# Changes to a nanobody against a cadherin domain-containing protein

The target was a cadherin domain-containing protein from Clupeocephala.

Target sequence: SILICNLSHGLFQTTSPSFMECLSENTPVDTVVFTSQATDADSGPNSYVEYSLRGPYGNKFSIGTVDGDVRLVGELDREELSNYTLTVVATDKGEPPLSSTMDVTMMVLDVNDNTPSFSQNIYDIEIEENTLTGTDVIQVFASDADEGTNGQIRFSISGGNTNADFRIDSVTGVISVAKQLDREARSSYSLVVQAADRGSSPRVDRTTVNIVFSGENWGDVARKDVRRFHINLLHRV

Starting nanobody, numbered sequentially along the chain: EVQLVESGGGLVQTGDSLRLSCAASGSNLGFQPFAWFRQAPGKQRELVARVAGLSDTEYADFAKVRFTISRDTAKQTVYLQMSSLRPEDTAVYYCAVKYLGDTYWGQGTQVTVSS

Structure prediction before any mutation:
């Protein structure tokens, strides 16, 4: 990210007209997120200031009139709003009173605390010996309870695909035949498939996709096994 | 133990539709190759349709227009939608699955199409 944030918790003093601060979406209500302190170049006996917030976010943030502490007063939901621009107003007790303002942009950070999870630890599939390039052979599924980019999943094949005989659609999880298969050279594959979220600190899960070639086509099966009703006979001896 | 149970057969009239189901259990079979076969009295068992992978389907010539094979991988169930049925479609319909080098068959479901 090119986002520059001060990640220190609690107190932050500033004299600049604008700042950018970061705030985790799970920050507890009543946390002081920063403290404003106005500096007056003509600071003799008129050093007292009162603080207020301008704008619509009173349901989420408040400021102490005297101490300048900005507190979170409502829960954050990054999907509701991912940033807030607060305008802090400092007003002195002069005659006439003078005011200055400072904009603070509060960026709400997603917490990447859930790992993607595949629906199965192992996928086993049998493909036919004449399977053509471009054929879709299986779809893997994974889910992640995180929001935003932390909940967006991308798939890859991280192992077992030495000649790149298979490929995976990174969004859908569909595995397809990428190259003409040669069963004399390889009769099976054990692909390691990875699901990763797109968070700033990605978390991953892995599954194994076992692919074997069938030895017979369906036409041969039909001719060979008219008497398959004797399956129960396998248990008599 | 792999088990296949067909259902959905019955007696229908020419022109009617039926949907056959094949429920698989006993192993992780949702992605395995499945096929429907049929056997009329006095005839050899013949392939009707098969599915491999997600969408690799193939049909016998008699089925290409009138029948559709589909699957629900999560339920491990394969379907055969039969439309515009004719008396010559009368047969016992079987499903089959290939798993780890073996072929497993269901017990079959009777479809009878009257004039």
């Amino acid at each position: 990210s090119i986002l520059i944030c001060n990640l220190s918790h609690g107190l932050f003093q500033t004299t600049s007209p604008s700042f950018m601060e970061c705030l985790s979406e799970n920050t507890p209500v009543d946390t002081v997120v920063f403290t404003s302190q106005a500096t007056d170049a003509d600071s003799g006996p008129n050093s007292y200031v009162e603080y207020s917030l301008r704008g619509p976010y009173g349901n989420k943030f408040s400021i102490g009139t005297v101490d300048g502490d900005v507190r979170l007063v409502g829960e954050l939901d990054r999907e509701e709003l991912s940033n807030y621009t607060l305008t802090v107003v400092a007003t002195d007790k002069g005659e006439p009173p003078l005011s200055s303002t400072m904009d603070v942009t509060m960026m709400v950070l997603d917490v990447n605390d859930n790992t993607p999870s595949f629906s199965q630890n192992i996928y086993d599939i049998e493909i036919e010996e004449n399977t053509l390039t471009g054929t879709d052979v299986i779809q893997v599924f994974a889910s992640d309870a995180d929001e935003g980019t932390n909940g967006q999943i991308r798939f890859s094949i991280s192992g077992g695909n030495t000649n790149a005989d298979f490929r995976i659609d990174s969004v859908t999880g569909v595995i397809s035949v990428a190259k003409q298969l040669d069963r004399e050279a390889r009769s099976s594959y054990s692909l390691v498939v990875q699901a990763a979220d797109r968070g700033s600190s990605p978390r991953v899960d892995r599954t194994t996709v076992n692919i074997v070639f069938s030895g017979e086509n369906w036409g041969d099966v039909a001719r060979k096994d008219v008497r398959r009703f004797h399956i129960n006979l396998l248990h008599r001896v | 133990e792999v088990q296949l149970v067909e259902s959905g057969g019955g007696l229908v009239q020419t022109g009617d539709s039926l949907r056959l189901s094949c429920a698989a259990s006993g192993s992780n079979l949702g992605f395995q190759p499945f096929a429907w076969f049929r056997q009329a009295p006095g005839k050899q068992r013949e392939l009707v349709a098969r599915v491999a992978g997600l969408s690799d389907t193939e049909y016998a010539d008699f089925a290409k227009v009138r029948f559709t094979i589909s699957r629900d991988t999560a339920k491990q169930t394969v379907y055969l939608q039969m439309s515009s049925l004719r008396p010559e479609d009368t047969a016992v319909y079987y499903c089959a699955v290939k798993y780890l080098g073996d072929t497993y068959w269901g017990q079959g479901t009777q479809v009878t199409v009257s004039s």

All structures and binding outcomes were computed rather than measured.

## Leu54Lys and Asp56Asn

In the binder's CDR2, Leu54 touched target Asp136, Ile138, Gln139 and Val174, while Asp56 touched target Thr135. For Leu54Lys with Asp56Asn, the model expected binding to hold. Lys54 kept only a backbone hydrogen bond to target Asp136 and Asn56 made no lasting contact, suggesting that the lost packing mattered little. The starting design remained the current lead.

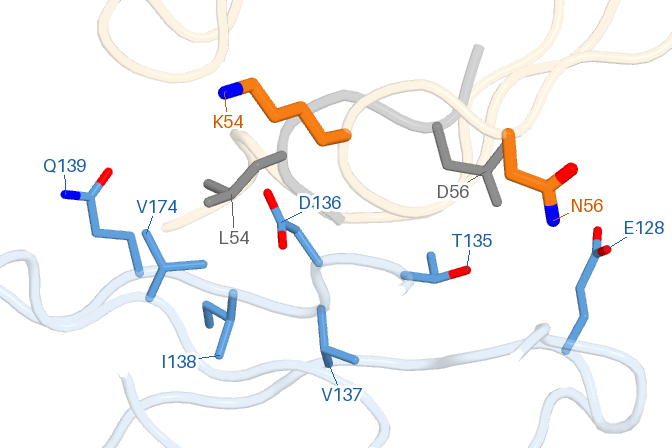
Leu54Lys and Asp56Asn near target Thr135, Asp136 and Ile138, with old side chains gray, new ones orange and target residues blue. Here and below, any dashes link polar atoms that lie close in one sampled model; the discussion ignores those that don't recur across predictions.

## Gly53Asp and Ala96Gly

Binder Gly53 (CDR2) grazed target Ile125, Asp136 and Val137, and Ala96 (CDR3) rested against target Trp218. Following Gly53Asp and Ala96Gly, the design was predicted to bind far more weakly than the current lead. No reliable pose emerged. A carboxylate near target Asp136, a missing methyl against the tryptophan, or both may have been responsible.

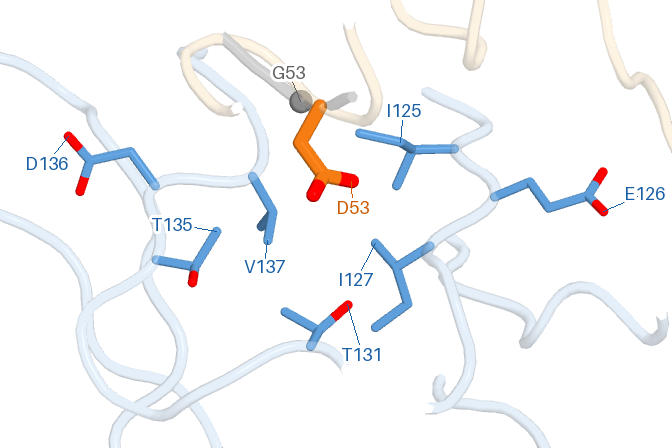
Gly53Asp laid onto the earlier pose, near target Ile125, Asp136 and Val137.

## Tyr99His

Binder Tyr99 (CDR3) only brushed target Glu126. The Tyr99His mutant was expected to bind about as well as the current lead, and was not kept. His99 made no lasting contact, and binder Leu100 lost its backbone hydrogen bond to target Glu126. The tyrosine apparently contributed little here.

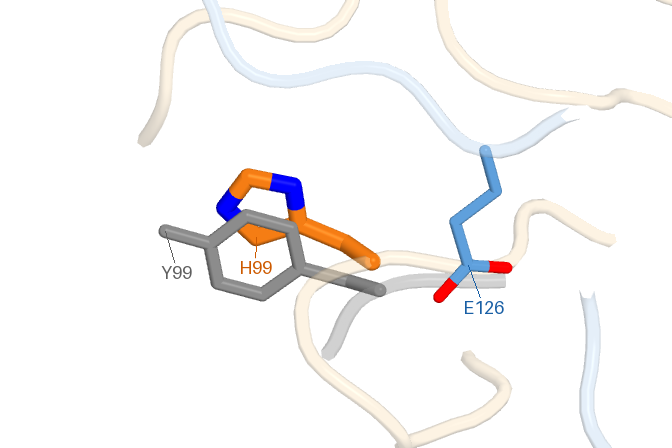
Tyr99His beside target Glu126.

## Gln32Asp and Asp56Thr

Binder Gln32 (CDR1) hydrogen-bonded to the backbone of target Asp124 and Glu126, and binder Asp56 touched target Thr135. The predicted outcome of Gln32Asp with Asp56Thr was a large loss of binding. The complex could not be modelled with confidence. Aspartate cannot donate glutamine's hydrogen bonds and may have been repelled by this acidic strand, though neither change was tested alone.

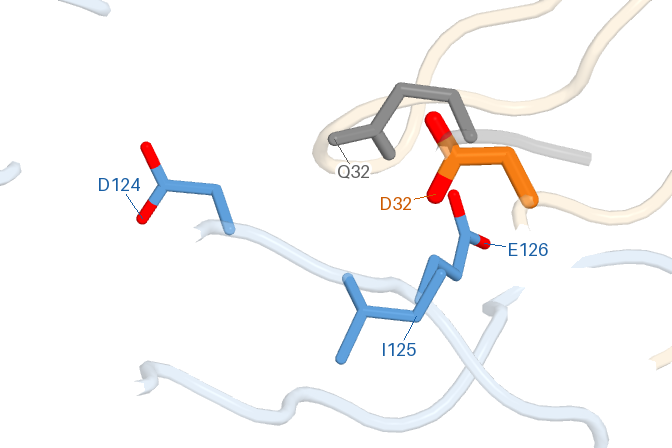
Gln32Asp beside target Asp124, Ile125 and Glu126.

## Gln32Asn and Lys98Asn

Binder Gln32 bonded to that same strand, while Lys98 (CDR3) lay against target Trp218 and hydrogen-bonded to the backbone of target Glu216. The computed binding call for Gln32Asn with Lys98Asn was a large loss. The binder's placement became uncertain. Asparagine is shorter than either original residue, so one or both backbone partners may have fallen out of reach.

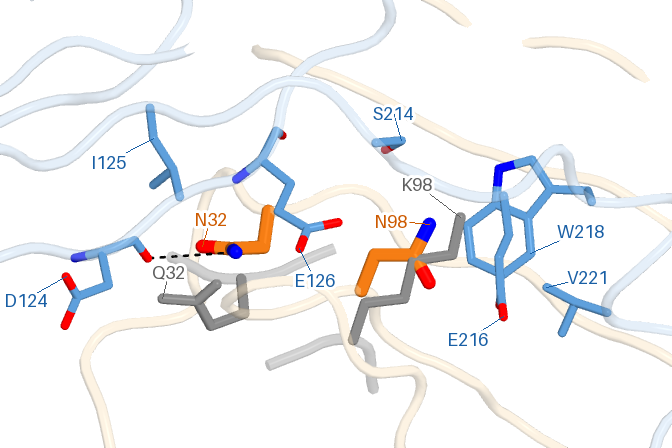
Gln32Asn and Lys98Asn with target Asp124, Glu126, Glu216 and Trp218.

## Asn28Trp and Arg50Asn

Binder Asn28 (CDR1) hydrogen-bonded to target Gln120, and Arg50 (CDR2) lay against target Trp218. For Asn28Trp with Arg50Asn, the model expected binding to fall. It found no dependable pose. Either a bulky ring replacing a small amide or the loss of arginine's long packing surface could have explained this.

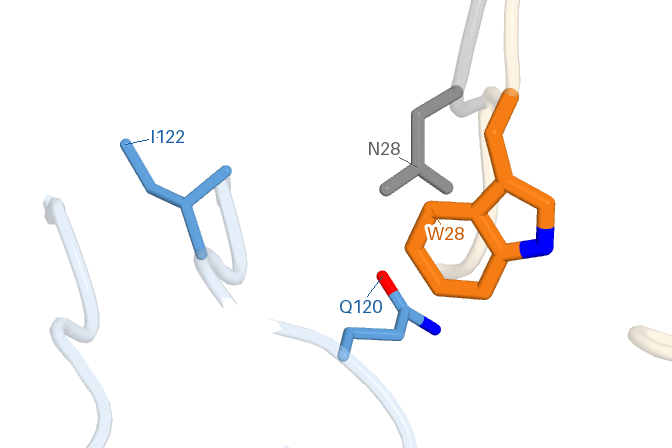
Asn28Trp near target Gln120 and Ile122.

## Phe31Tyr and Pro33Ser

In the binder's CDR1, Phe31 touched target Ile125 and Ile138, and Pro33 touched target Glu126. Following Phe31Tyr and Pro33Ser, the design was predicted to bind more strongly, and it became the current lead.

Tyr31 lay along target Asp136 through Gln139, and Ser33 hydrogen-bonded to target Glu128 and Trp218. Binder Tyr99 replaced Gln32 in bonding to the backbone of target Asp124, while binder Leu54 lost its backbone bond. Serine's hydroxyl plausibly satisfied polar groups that proline could not, but the gain belonged to the pair.

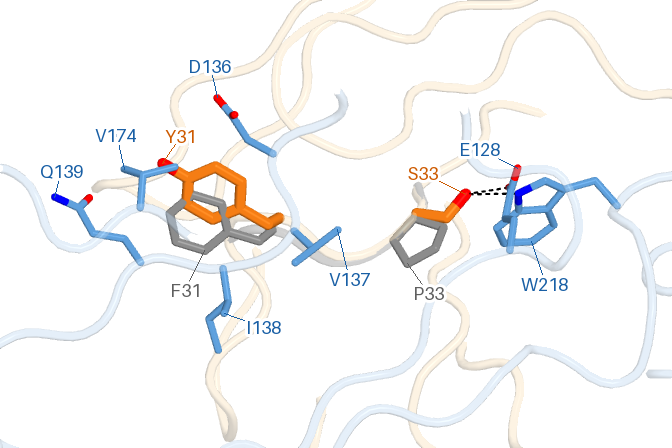
Phe31Tyr and Pro33Ser near target Glu128, Ile138 and Trp218, with the old binder laid onto the new pose.

## Phe34Met

Binder Phe34 (CDR1) made only glancing contact with target Trp218. The Phe34Met mutant was expected to bind more tightly than the current lead, and replaced it. Met34 was similarly peripheral, so the contacts did not explain the gain.

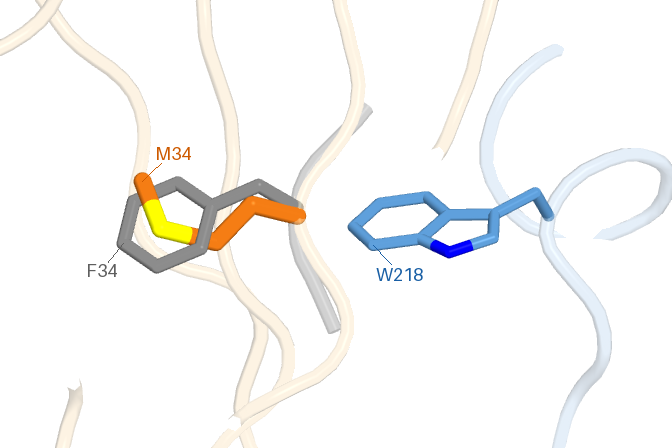
Phe34Met near target Trp218.

## Ser27Gln and Asn28Ile

In the binder's CDR1, Ser27 grazed target Gln120, while Asn28 hydrogen-bonded to it and touched target Tyr123 and Ile138. The modelled outcome of Ser27Gln with Asn28Ile was a large loss of binding. Neither new residue held a contact, and binder Tyr99 lost its bond to target Asp124. Removing the Asn28 amide was a plausible cause, though it was not isolated.

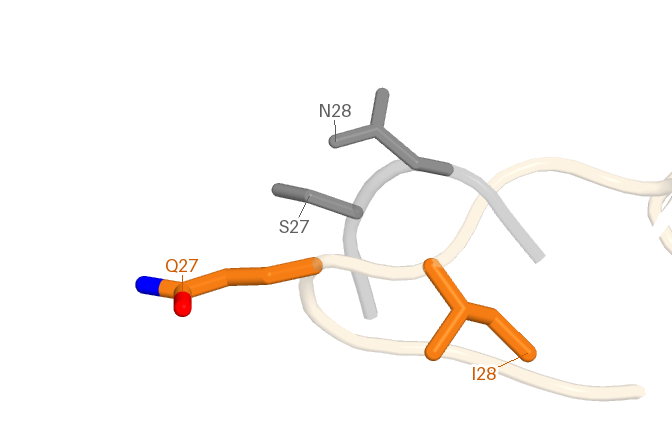
Ser27Gln and Asn28Ile, with the old binder laid onto the new pose and no target residue close enough to draw.

## Tyr31Gly

Binder Tyr31 covered target Asp136 through Gln139. The computed call for Tyr31Gly was a large loss of binding. No trustworthy pose remained. Glycine has no side chain to cover this partly hydrophobic stretch, and it may also have loosened the loop.

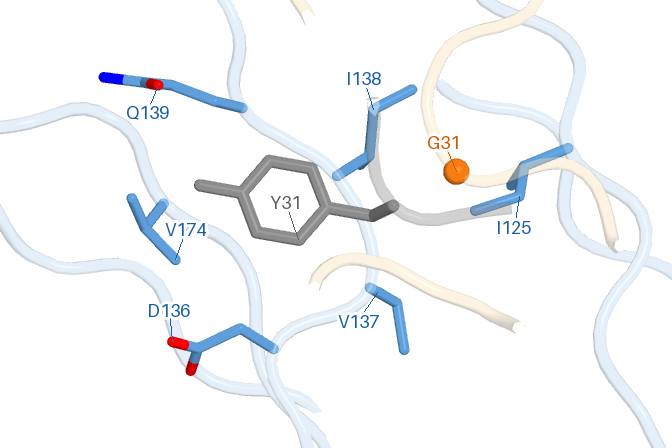
Tyr31Gly beside target Asp136, Val137, Ile138 and Gln139.

## Leu100Gln

Binder Leu100 (CDR3) sat against target Asp124 and Ile125, its backbone hydrogen-bonded to target Glu126. For Leu100Gln, the model expected binding to fall. Gln100 only skimmed the strand, and neighbouring Tyr99 lost its bond to target Asp124. A nonpolar side chain probably held the loop against the strand better.

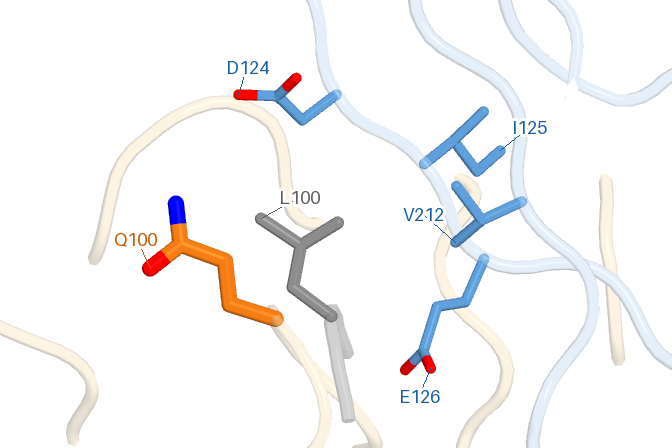
Leu100Gln near target Asp124, Ile125 and Glu126.

## Ser33Pro and Leu100Ile

Binder Ser33 bonded to target Glu128 and Trp218, and binder Leu100 contacted target Asp124 through Glu126. Following Ser33Pro and Leu100Ile, the design was predicted to bind more weakly. Pro33 touched target Glu126 but made neither of serine's bonds, Ile100 lost target Ile125, and binder Tyr31 lost target Asp136 and Val137. Either change could have contributed.

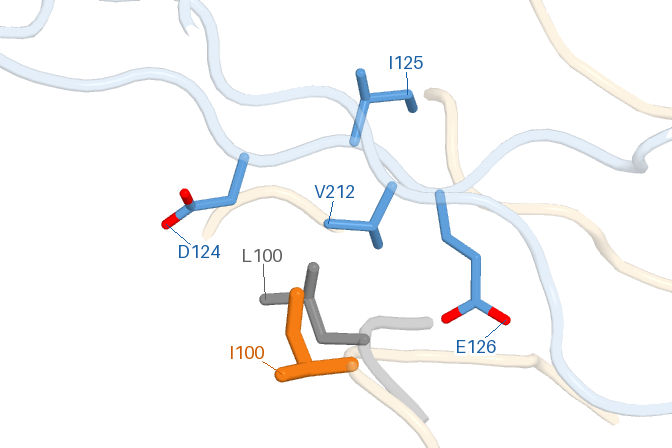
Leu100Ile near target Asp124, Ile125 and Glu126.

## Tyr31Phe and Lys98Tyr

Binder Tyr31 spanned target Asp136 through Gln139, and binder Lys98 engaged target Glu216 and Trp218. The mutant carrying Tyr31Phe and Lys98Tyr was expected to bind far less tightly than the current lead. It could not be placed reliably. Since Phe31 had supported a pose in the starting design, suspicion fell more on replacing the flexible, charged lysine with a ring, though this remained unproven.

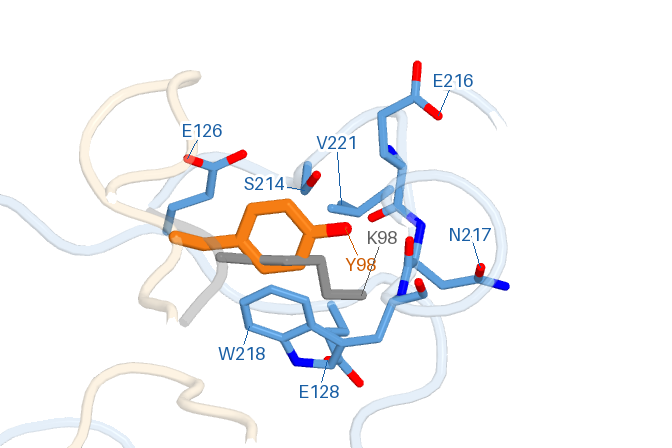
Lys98Tyr near target Glu216, Asn217 and Trp218.

## Leu54Gly and Tyr99His

Binder Leu54 by now only grazed target Asp136, while binder Tyr99 bonded to the backbone of target Asp124. The predicted outcome of Leu54Gly with Tyr99His was a gain in binding, and this design became the current lead.

Both new residues made only faint contact, but Arg45 in the binder's framework gained a salt bridge to target Asp225. A small adjustment in fit may have helped, since the local contacts offered no explanation.

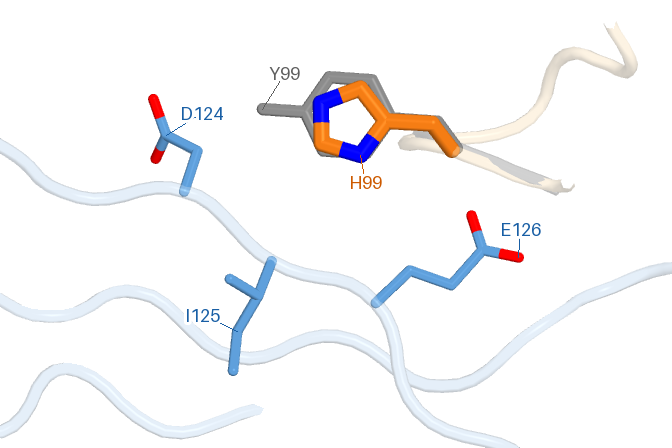
Tyr99His beside target Asp124, Ile125 and Glu126.

## Tyr31Arg

Binder Tyr31 still lay along target Asp136 through Gln139. The computed call for Tyr31Arg was a large loss of binding. Arg31 formed a salt bridge with target Asp136 but gave up target Ile138 and Gln139. Together with the glycine result, this suggested that broad aromatic packing mattered more here than charge pairing.

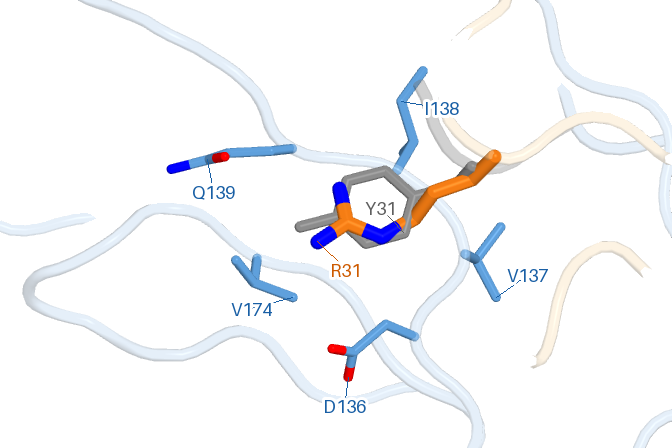
Tyr31Arg beside target Asp136, Val137, Ile138 and Gln139.

## Ser33Ile

Binder Ser33 touched and hydrogen-bonded to target Glu128 and Trp218. For Ser33Ile, the model expected binding to fall sharply. Ile33 touched target Glu126, Ile127, Glu128 and Trp218 without those bonds, the pose shifted, and binder Asn28 lost its bond to target Gln120. Added nonpolar bulk apparently could not replace a small hydroxyl.

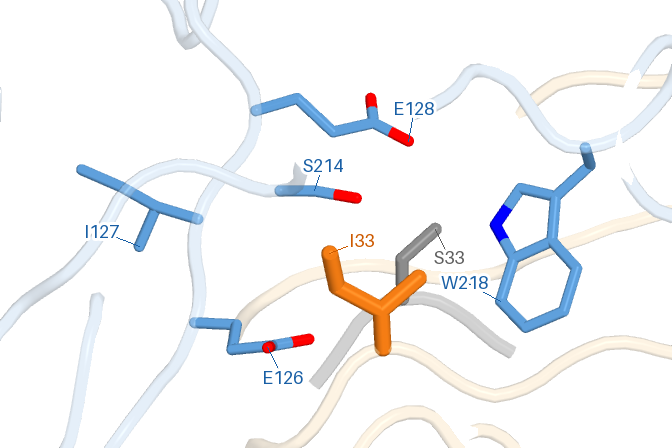
Ser33Ile among target Glu126, Ile127, Glu128 and Trp218.

## The final design and what the predictions favored

The best design carried Phe31Tyr, Pro33Ser, Phe34Met, Leu54Gly and Tyr99His. Its predicted binding was far better than the starting design's, with moderate confidence in the interface.

Final sequence: EVQLVESGGGLVQTGDSLRLSCAASGSNLGYQSMAWFRQAPGKQRELVARVAGGSDTEYADFAKVRFTISRDTAKQTVYLQMSSLRPEDTAVYYCAVKHLGDTYWGQGTQVTVSS

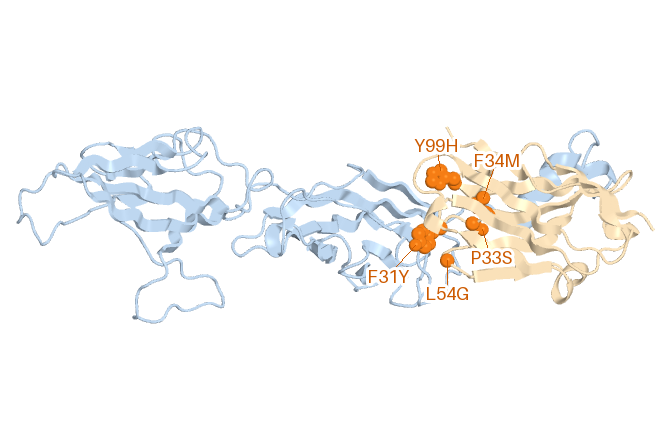
The final complex, with the target pale blue, the binder pale orange and the changed side chains as orange spheres.

The predictions favored a binder that surrounded the target's helical Trp218, here using Ser33, Ala35, Phe37, Arg50, Ala96, Lys98 and Thr103. Binder Trp105 added packing against target Val221, and binder Arg45 and Arg50 paired with target Asp225 and Glu128, respectively.

Within the binder, they favored an aromatic ring at 31, a small hydrogen-bonding side chain at 33, methionine over phenylalanine at 34, and nonpolar leucine at 100. The amides of Asn28 and Gln32 and the long, positive Lys98 also seemed worth keeping, although that evidence came only from paired changes. Positions 54 and 99 tolerated substitution.

They disfavored glycine or arginine at 31, nonpolar bulk at 33 and glutamine at 100. Less certainly, they also weighed against placing aspartate at 32 or 53, next to the target's own acidic residues.